The target was the Fe-S cluster assembly protein HesB from Paenibacillaceae.

Target sequence: MDFKMISKNAQYAAEDVLKSHIETAYRAAVGDDACEVSIASAIFDKDGVSFKAIALIFDQGGTIDFTGLIDFDLNVMLLLPEG

Starting nanobody, numbered sequentially along the chain: EVQLVESGGGLVQAGGSLRLSCAASGFTFSIGIMYWYRQAPGKEREWVAAIDINGNTLYADSVKGRFTISRDNSKNTVYLQMNSLKPEDTAVYYCNVLTYDDDNRLYDYWGQGTQVTVSS

Every structure and effect described here came from computational prediction, and none was measured.

## Round 1: Tyr100Trp + Asn104Ile

We begin in the nanobody's CDR3, where Tyr100Trp + Asn104Ile underperformed the starting design in silico. Tyr100 had rested against the target's Leu79, Leu80 and Pro81, while Asn104 had met Pro81 and hydrogen-bonded to the backbone of Glu82. The variant could not be placed reliably on the target. Tryptophan's bulk or the loss of the hydrogen-bonding amide might have been responsible, but the pair could not tell us which.

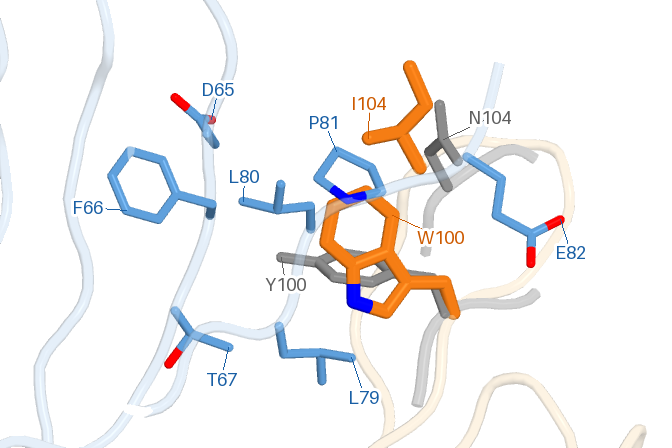
Tyr100Trp + Asn104Ile overlaid on the earlier pose near target Leu79 to Glu82, with old side chains gray, new ones orange and target residues blue. Only one of the repeated predictions is pictured each time, with dashes for its possible hydrogen bonds; the description keeps to bonds found in a majority of the models.

## Round 2: Asn104Asp

Asn104Asp left predicted affinity about the same, and the starting design remained the current lead. Aspartate kept the shape of the CDR3 asparagine but could no longer donate a side-chain hydrogen bond to the backbone of target Glu82. That bond may have mattered little, although the variant's position was uncertain, so this was weak evidence of tolerance.

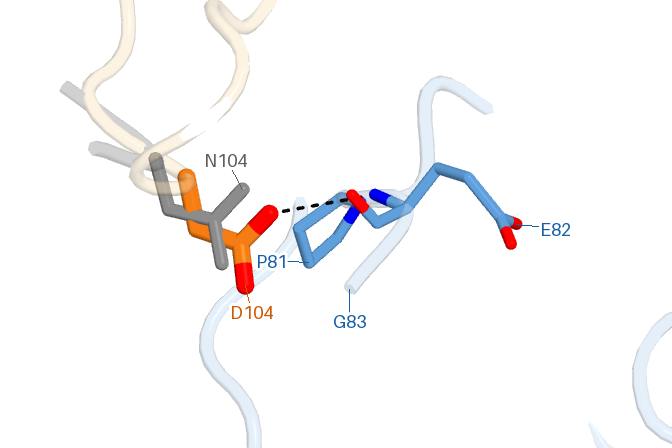
Asn104Asp beside target Pro81, Glu82 and Gly83.

## Round 3: Ile33Asn + Tyr100Arg

Predicted affinity fell with Ile33Asn + Tyr100Arg. Ile33, in CDR1, had lain against the target's Met77 and Leu79, and Tyr100 had covered Leu79 to Pro81. Both substitutions brought more polar groups to a nonpolar surface, a plausible reason for the decline. No dependable complex emerged, and their effects could not be separated.

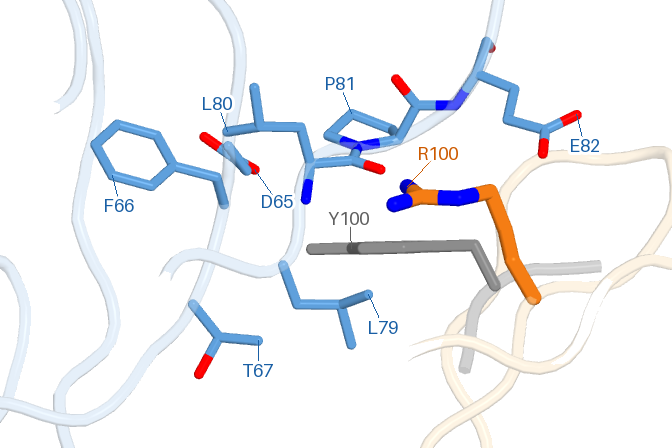
Tyr100Arg overlaid on the earlier pose near target Leu79, Leu80 and Pro81.

## Round 4: Tyr100Leu

Tyr100Leu, made alone, underperformed the current lead in silico and left the binding arrangement unresolved. Leucine preserved hydrophobic character but gave up the ring and its hydroxyl. We could infer that the target's Leu79 to Pro81 stretch favored something more specific than a greasy side chain, perhaps tyrosine's flat face and reach.

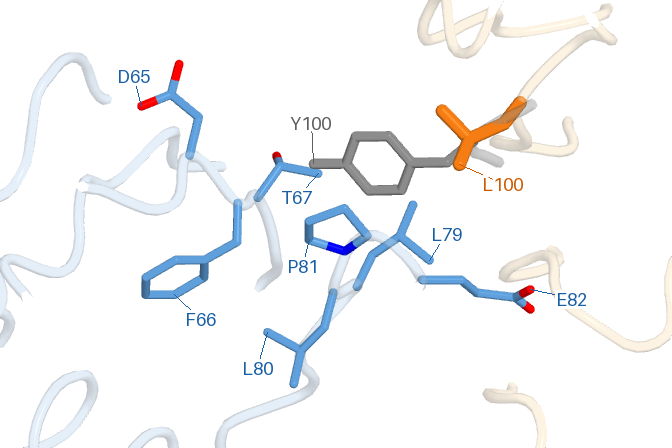
Tyr100Leu overlaid on the earlier pose near target Asp65 to Thr67 and Leu79 to Glu82.

## Round 5: Asp52Val

In CDR2, Asp52Val lowered predicted affinity. The aspartate had sat against target Met77, so a nonpolar replacement might seem a natural match, yet the valine variant found no trustworthy placement. Its branched shape may have fitted poorly, or the aspartate may have helped hold the loop in shape.

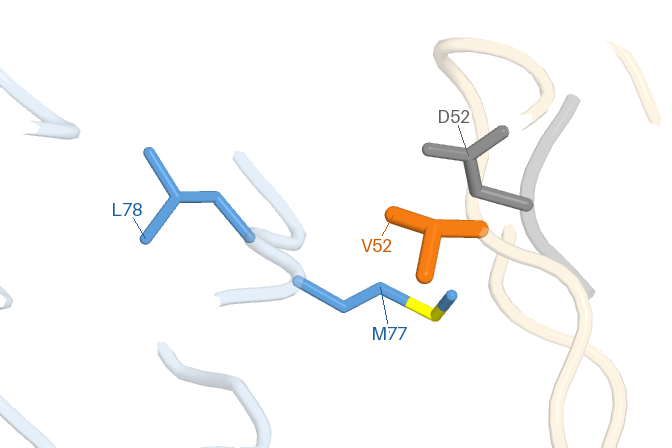
Asp52Val overlaid on the earlier pose beside target Met77 and Leu78.

## Round 6: Met34Val

Met34Val outperformed the starting design in silico and became the current lead. Neither residue at this CDR1 position made sustained contact with the target, so the contacts did not explain the gain. This position usually points into a nanobody's core, and valine may have subtly repositioned its neighbors.

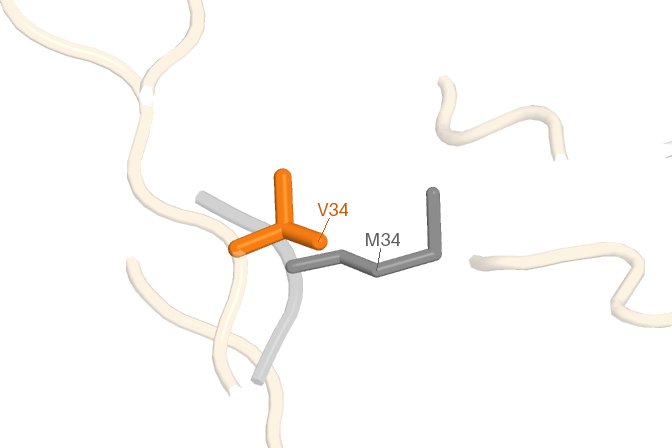
Met34Val, with no target residue near enough to be drawn.

## Round 7: Asp52Glu

With Asp52Glu, predicted affinity fell sharply. Glutamate retained the charge of the CDR2 aspartate and added just one methylene group, but the arrangement against target Met77 was no longer predicted with any certainty. Charge alone was evidently insufficient. Together with the valine result, this suggested a need for aspartate's particular short, polar form.

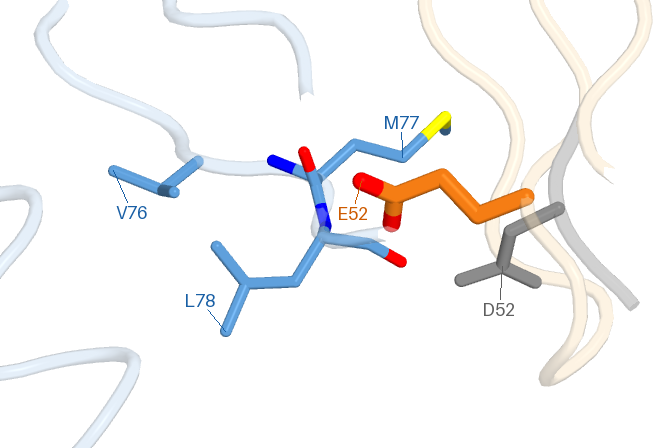
Asp52Glu overlaid on the earlier pose beside target Val76, Met77 and Leu78.

## Round 8: Ala50Ser

Ala50Ser raised predicted affinity and joined Val34 in the current lead. This CDR2 position touched target Met77 both before and after, and the nanobody's framework residue Asp61 gained packing against target Asp47. Serine added a hydroxyl with little bulk, but no new hydrogen bond appeared. A small adjustment in how the nanobody sat was one possible explanation.

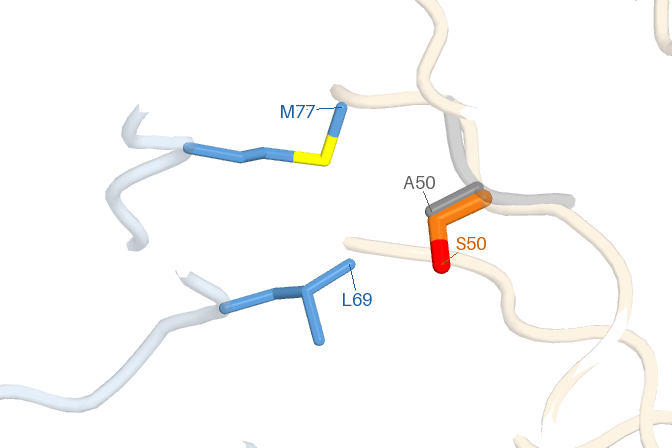
Ala50Ser beside target Leu69 and Met77.

## Round 9: Ile51Gln + Thr57Trp

Ile51Gln + Thr57Trp underperformed the current lead in silico by a wide margin, with no reliable model of the complex. Both original CDR2 residues had only grazed target Met77, so lost contacts hardly accounted for the drop. Making a usually buried isoleucine polar, or introducing a bulky indole, could have distorted the loop.

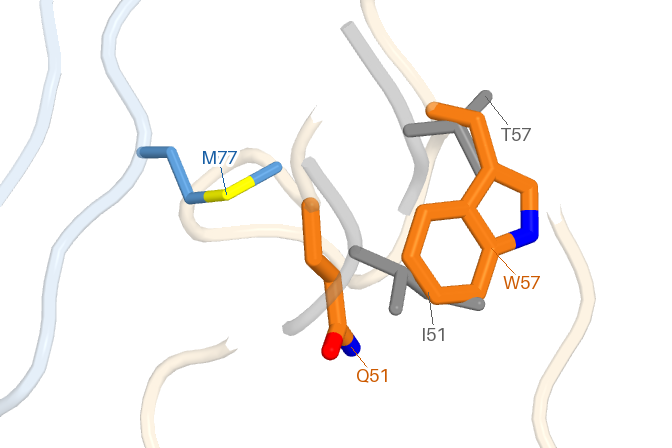
Ile51Gln + Thr57Trp overlaid on the earlier pose near target Met77.

## Round 10: Ser50Ala + Arg105Asn

Predicted affinity fell with Ser50Ala + Arg105Asn. The restored alanine still met target Met77, but the packing between the nanobody's Asp61 and target Asp47 disappeared. Position 105, in CDR3, had no lasting target contact with either side chain. Because this mirrored round 8, losing the serine was the likelier cause, though Arg105Asn could have contributed.

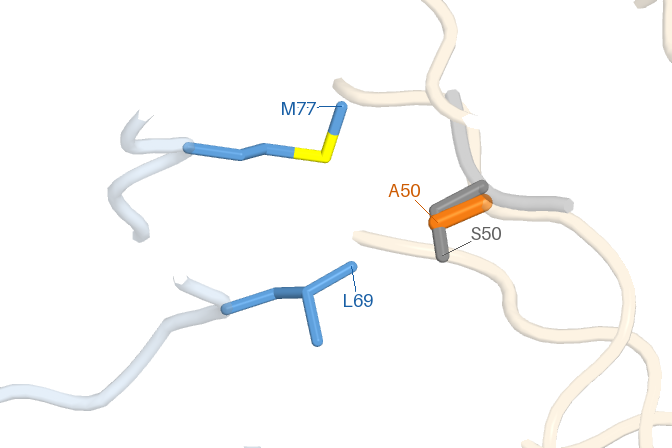
Ser50Ala beside target Leu69 and Met77.

## Round 11: Tyr100Asp

Tyr100Asp brought a steep fall in predicted affinity. In the current lead, the CDR3 tyrosine both covered target Leu79 to Pro81 and hydrogen-bonded to the backbone of Leu79. The aspartate variant had no well-defined placement. A short, charged side chain presumably could not replace that broad nonpolar contact, and the nearby acidic residues of the target may have repelled it.

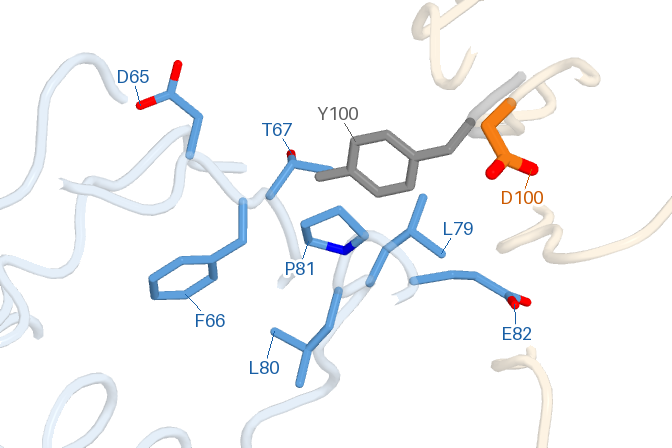
Tyr100Asp overlaid on the earlier pose near target Asp65 and Leu79 to Glu82.

## Round 12: Ile33Leu + Leu98His

Ile33Leu + Leu98His outperformed the current lead in silico, and both substitutions were carried forward. In CDR1, Leu33 kept isoleucine's contacts with target Met77 and Leu79 and also reached Gly68. In CDR3, His98 lay against target Thr67, as the leucine had. Elsewhere, the nanobody's Leu106 picked up target Phe66, and its Asp61 was no longer close to the like-charged target Asp73.

Leucine's different branching may have suited the nonpolar patch, and histidine was a reasonable partner for a polar threonine. Neither substitution was tried alone, so the credit belonged to the pair.

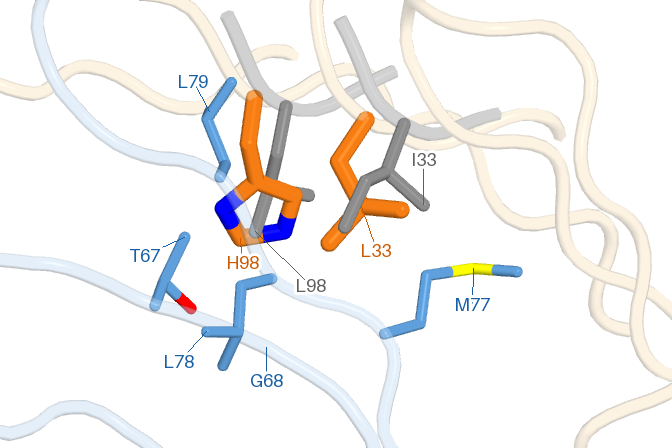
Ile33Leu + Leu98His near target Thr67, Gly68, Met77 and Leu79.

## Round 13: Ser30Pro + Asp103Tyr

Ser30Pro + Asp103Tyr made no appreciable difference to predicted affinity and was not kept. Position 30 in CDR1 and position 103 in CDR3 lacked persistent target contacts before and after. Even a rigid proline and a new aromatic ring seemed to matter little away from the interface.

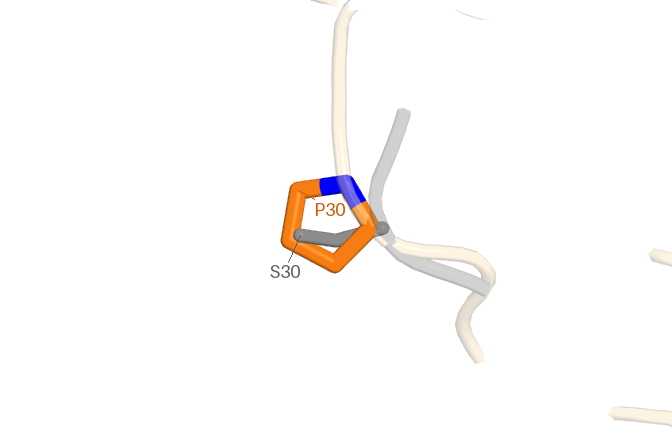
Ser30Pro, with no target residue within drawing distance.

## Round 14: Ile53Met

Ile53Met performed on a par with the current lead in silico, so isoleucine stayed. That CDR2 residue had only brushed target Leu79, whereas the longer methionine settled against it. The added contact brought no evident benefit, perhaps because holding a flexible side chain in place offset the gain.

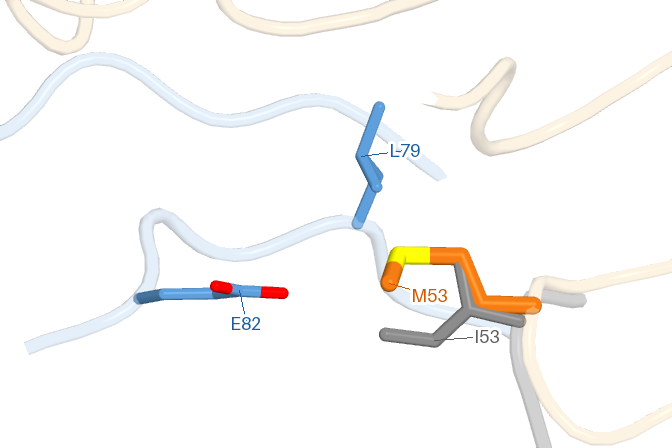
Ile53Met near target Leu79 and Glu82.

## Round 15: Leu58Tyr + Tyr100Pro

Predicted affinity dropped heavily with Leu58Tyr + Tyr100Pro, and the complex became uncertain. Leu58, in CDR2, had fitted against target Leu69, Asn75 and Met77. Tyr100 by now hydrogen-bonded to the backbones of target Asp65 and Leu79, besides covering Leu79 to Pro81. Proline removed the aromatic side chain and constrained the loop, while tyrosine may have crowded position 58. Either could have done the damage.

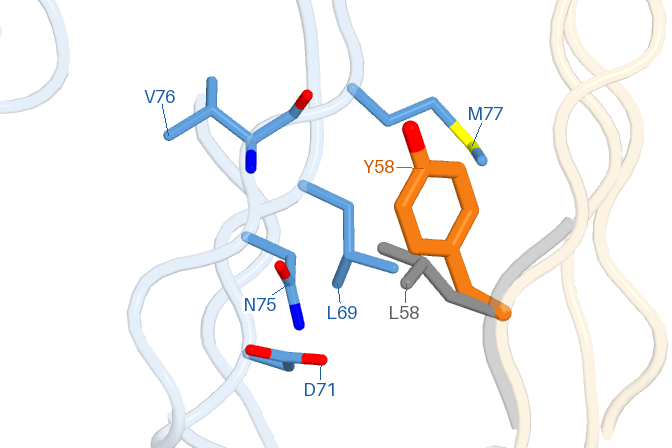
Leu58Tyr overlaid on the earlier pose near target Leu69, Asn75 and Met77.

## Round 16: Asp103Tyr

On its own, Asp103Tyr left predicted affinity essentially unchanged and was not adopted. Neither side chain at this CDR3 position engaged the target consistently. That made it unlikely that round 13 had concealed two sizable effects cancelling each other.

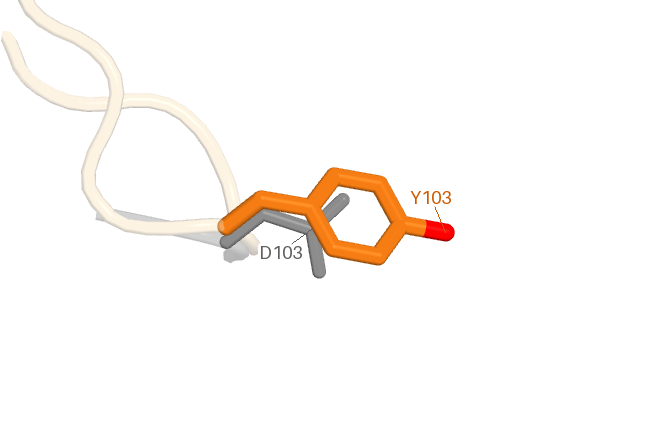
Asp103Tyr, with no target residue close enough to appear.

## Round 17: Thr99Arg + Leu106His

The CDR3 pair Thr99Arg + Leu106His underperformed the current lead in silico. Position 99 only skimmed target Leu79 with either residue. Leu106 had nestled against target Phe66 and Thr67, but histidine made only glancing contact with Thr67 and Lys52 of the target. The nanobody's His98 also lost its packing on Thr67, and Tyr100 lost its hydrogen bond to the Leu79 backbone. The pair appeared to loosen the loop's hold, though neither substitution was isolated.

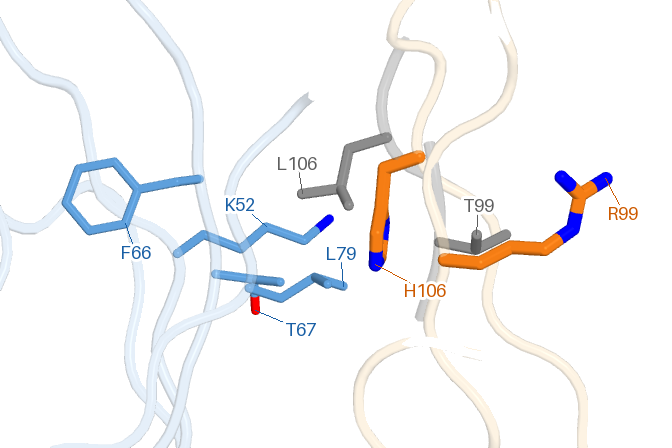
Thr99Arg + Leu106His near target Lys52, Phe66, Thr67 and Leu79.

## Round 18: Tyr35Arg + Leu58Tyr

Tyr35Arg + Leu58Tyr caused a large fall in predicted affinity and gave no credible placement. Tyr35, in CDR1, had leaned on the target's Ser50 and Leu69 and hydrogen-bonded to its Gly68 backbone. Leu58 had met Leu69 as well, along with Asn75 and Met77. Adding charge and bulk around that target leucine plausibly disrupted the fit. Leu58Tyr had now featured in two large declines, but each time with a partner that could explain the result.

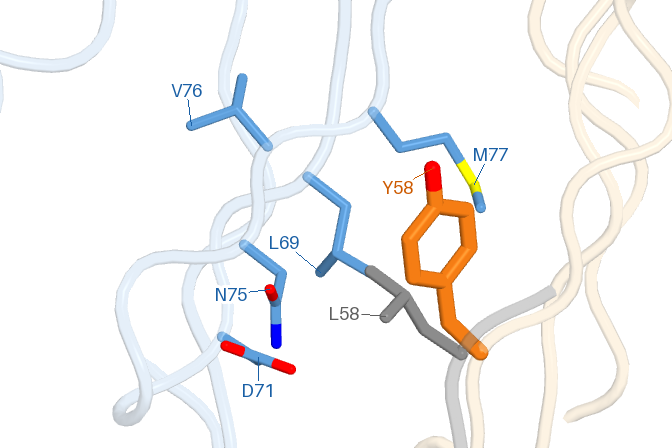
Leu58Tyr overlaid on the earlier pose near target Leu69, Asp71, Asn75 and Met77.

## Round 19: Ile53Val

Predicted affinity held roughly steady with Ile53Val, and the current lead stood. Like isoleucine, valine at this CDR2 position made only marginal contact with target Leu79. A salt bridge appeared between the nanobody's Glu44 and target Lys4, without a net gain. Position 53 thus seemed to accept several nonpolar side chains about equally.

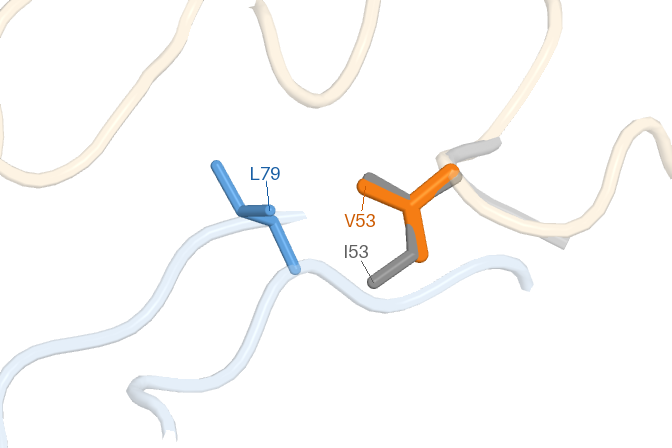
Ile53Val beside target Leu79.

## What this target wants

The best design came from round 12 and carried Ile33Leu + Met34Val + Ala50Ser + Leu98His. It outperformed the start in silico by a large margin, and its interface was predicted with confidence.

Final sequence: EVQLVESGGGLVQAGGSLRLSCAASGFTFSIGLVYWYRQAPGKEREWVASIDINGNTLYADSVKGRFTISRDNSKNTVYLQMNSLKPEDTAVYYCNVHTYDDDNRLYDYWGQGTQVTVSS

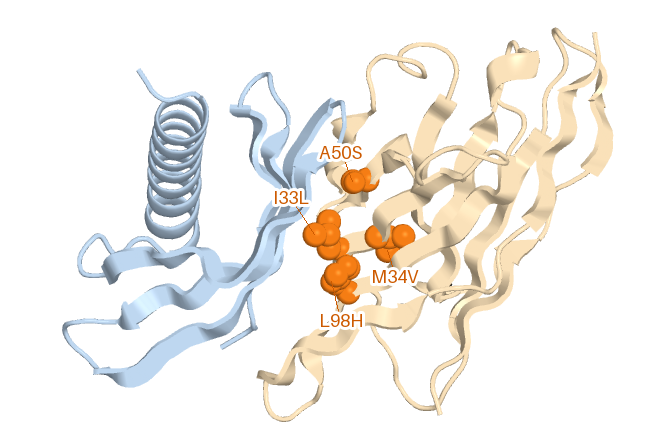
The whole final complex, with the target pale blue, the nanobody pale orange and side chains that differ from the start as orange spheres.

The predictions favored close coverage of the target's nonpolar strand residues Leu69, Met77 and Leu79. On the nanobody, that meant leucines at 33 and 58, a small serine at 50 and a short aspartate at 52, all meeting target Met77. Tyr35 combined packing with a hydrogen bond to the target's backbone, and Val34 helped without direct contact. The framework residues Trp47, Ala60 and Asp61 met the target around Asp47, though they were never varied.

In CDR3, the clearest preference was for tyrosine at 100, with its ring against target Leu79 to Pro81 and its hydrogen bonds to the target's backbone. His98 and a nonpolar Leu106 covered target Thr67, with Leu106 extending to Phe66, and Asn104 rested on Pro81. Positions 30, 53 and 103 tolerated the changes tried but offered no gain.

The predictions argued most directly against replacing the nanobody's Tyr100 or Asp52, even with chemically related residues. On the weaker evidence of paired substitutions, they also disfavored more polar side chains at 33, 51 and 106, arginine at 35 and 99, and bulky rings at 57 and 58. Overall, they favored modest changes in shape around the existing contacts, with the tyrosines at 35 and 100 left in place.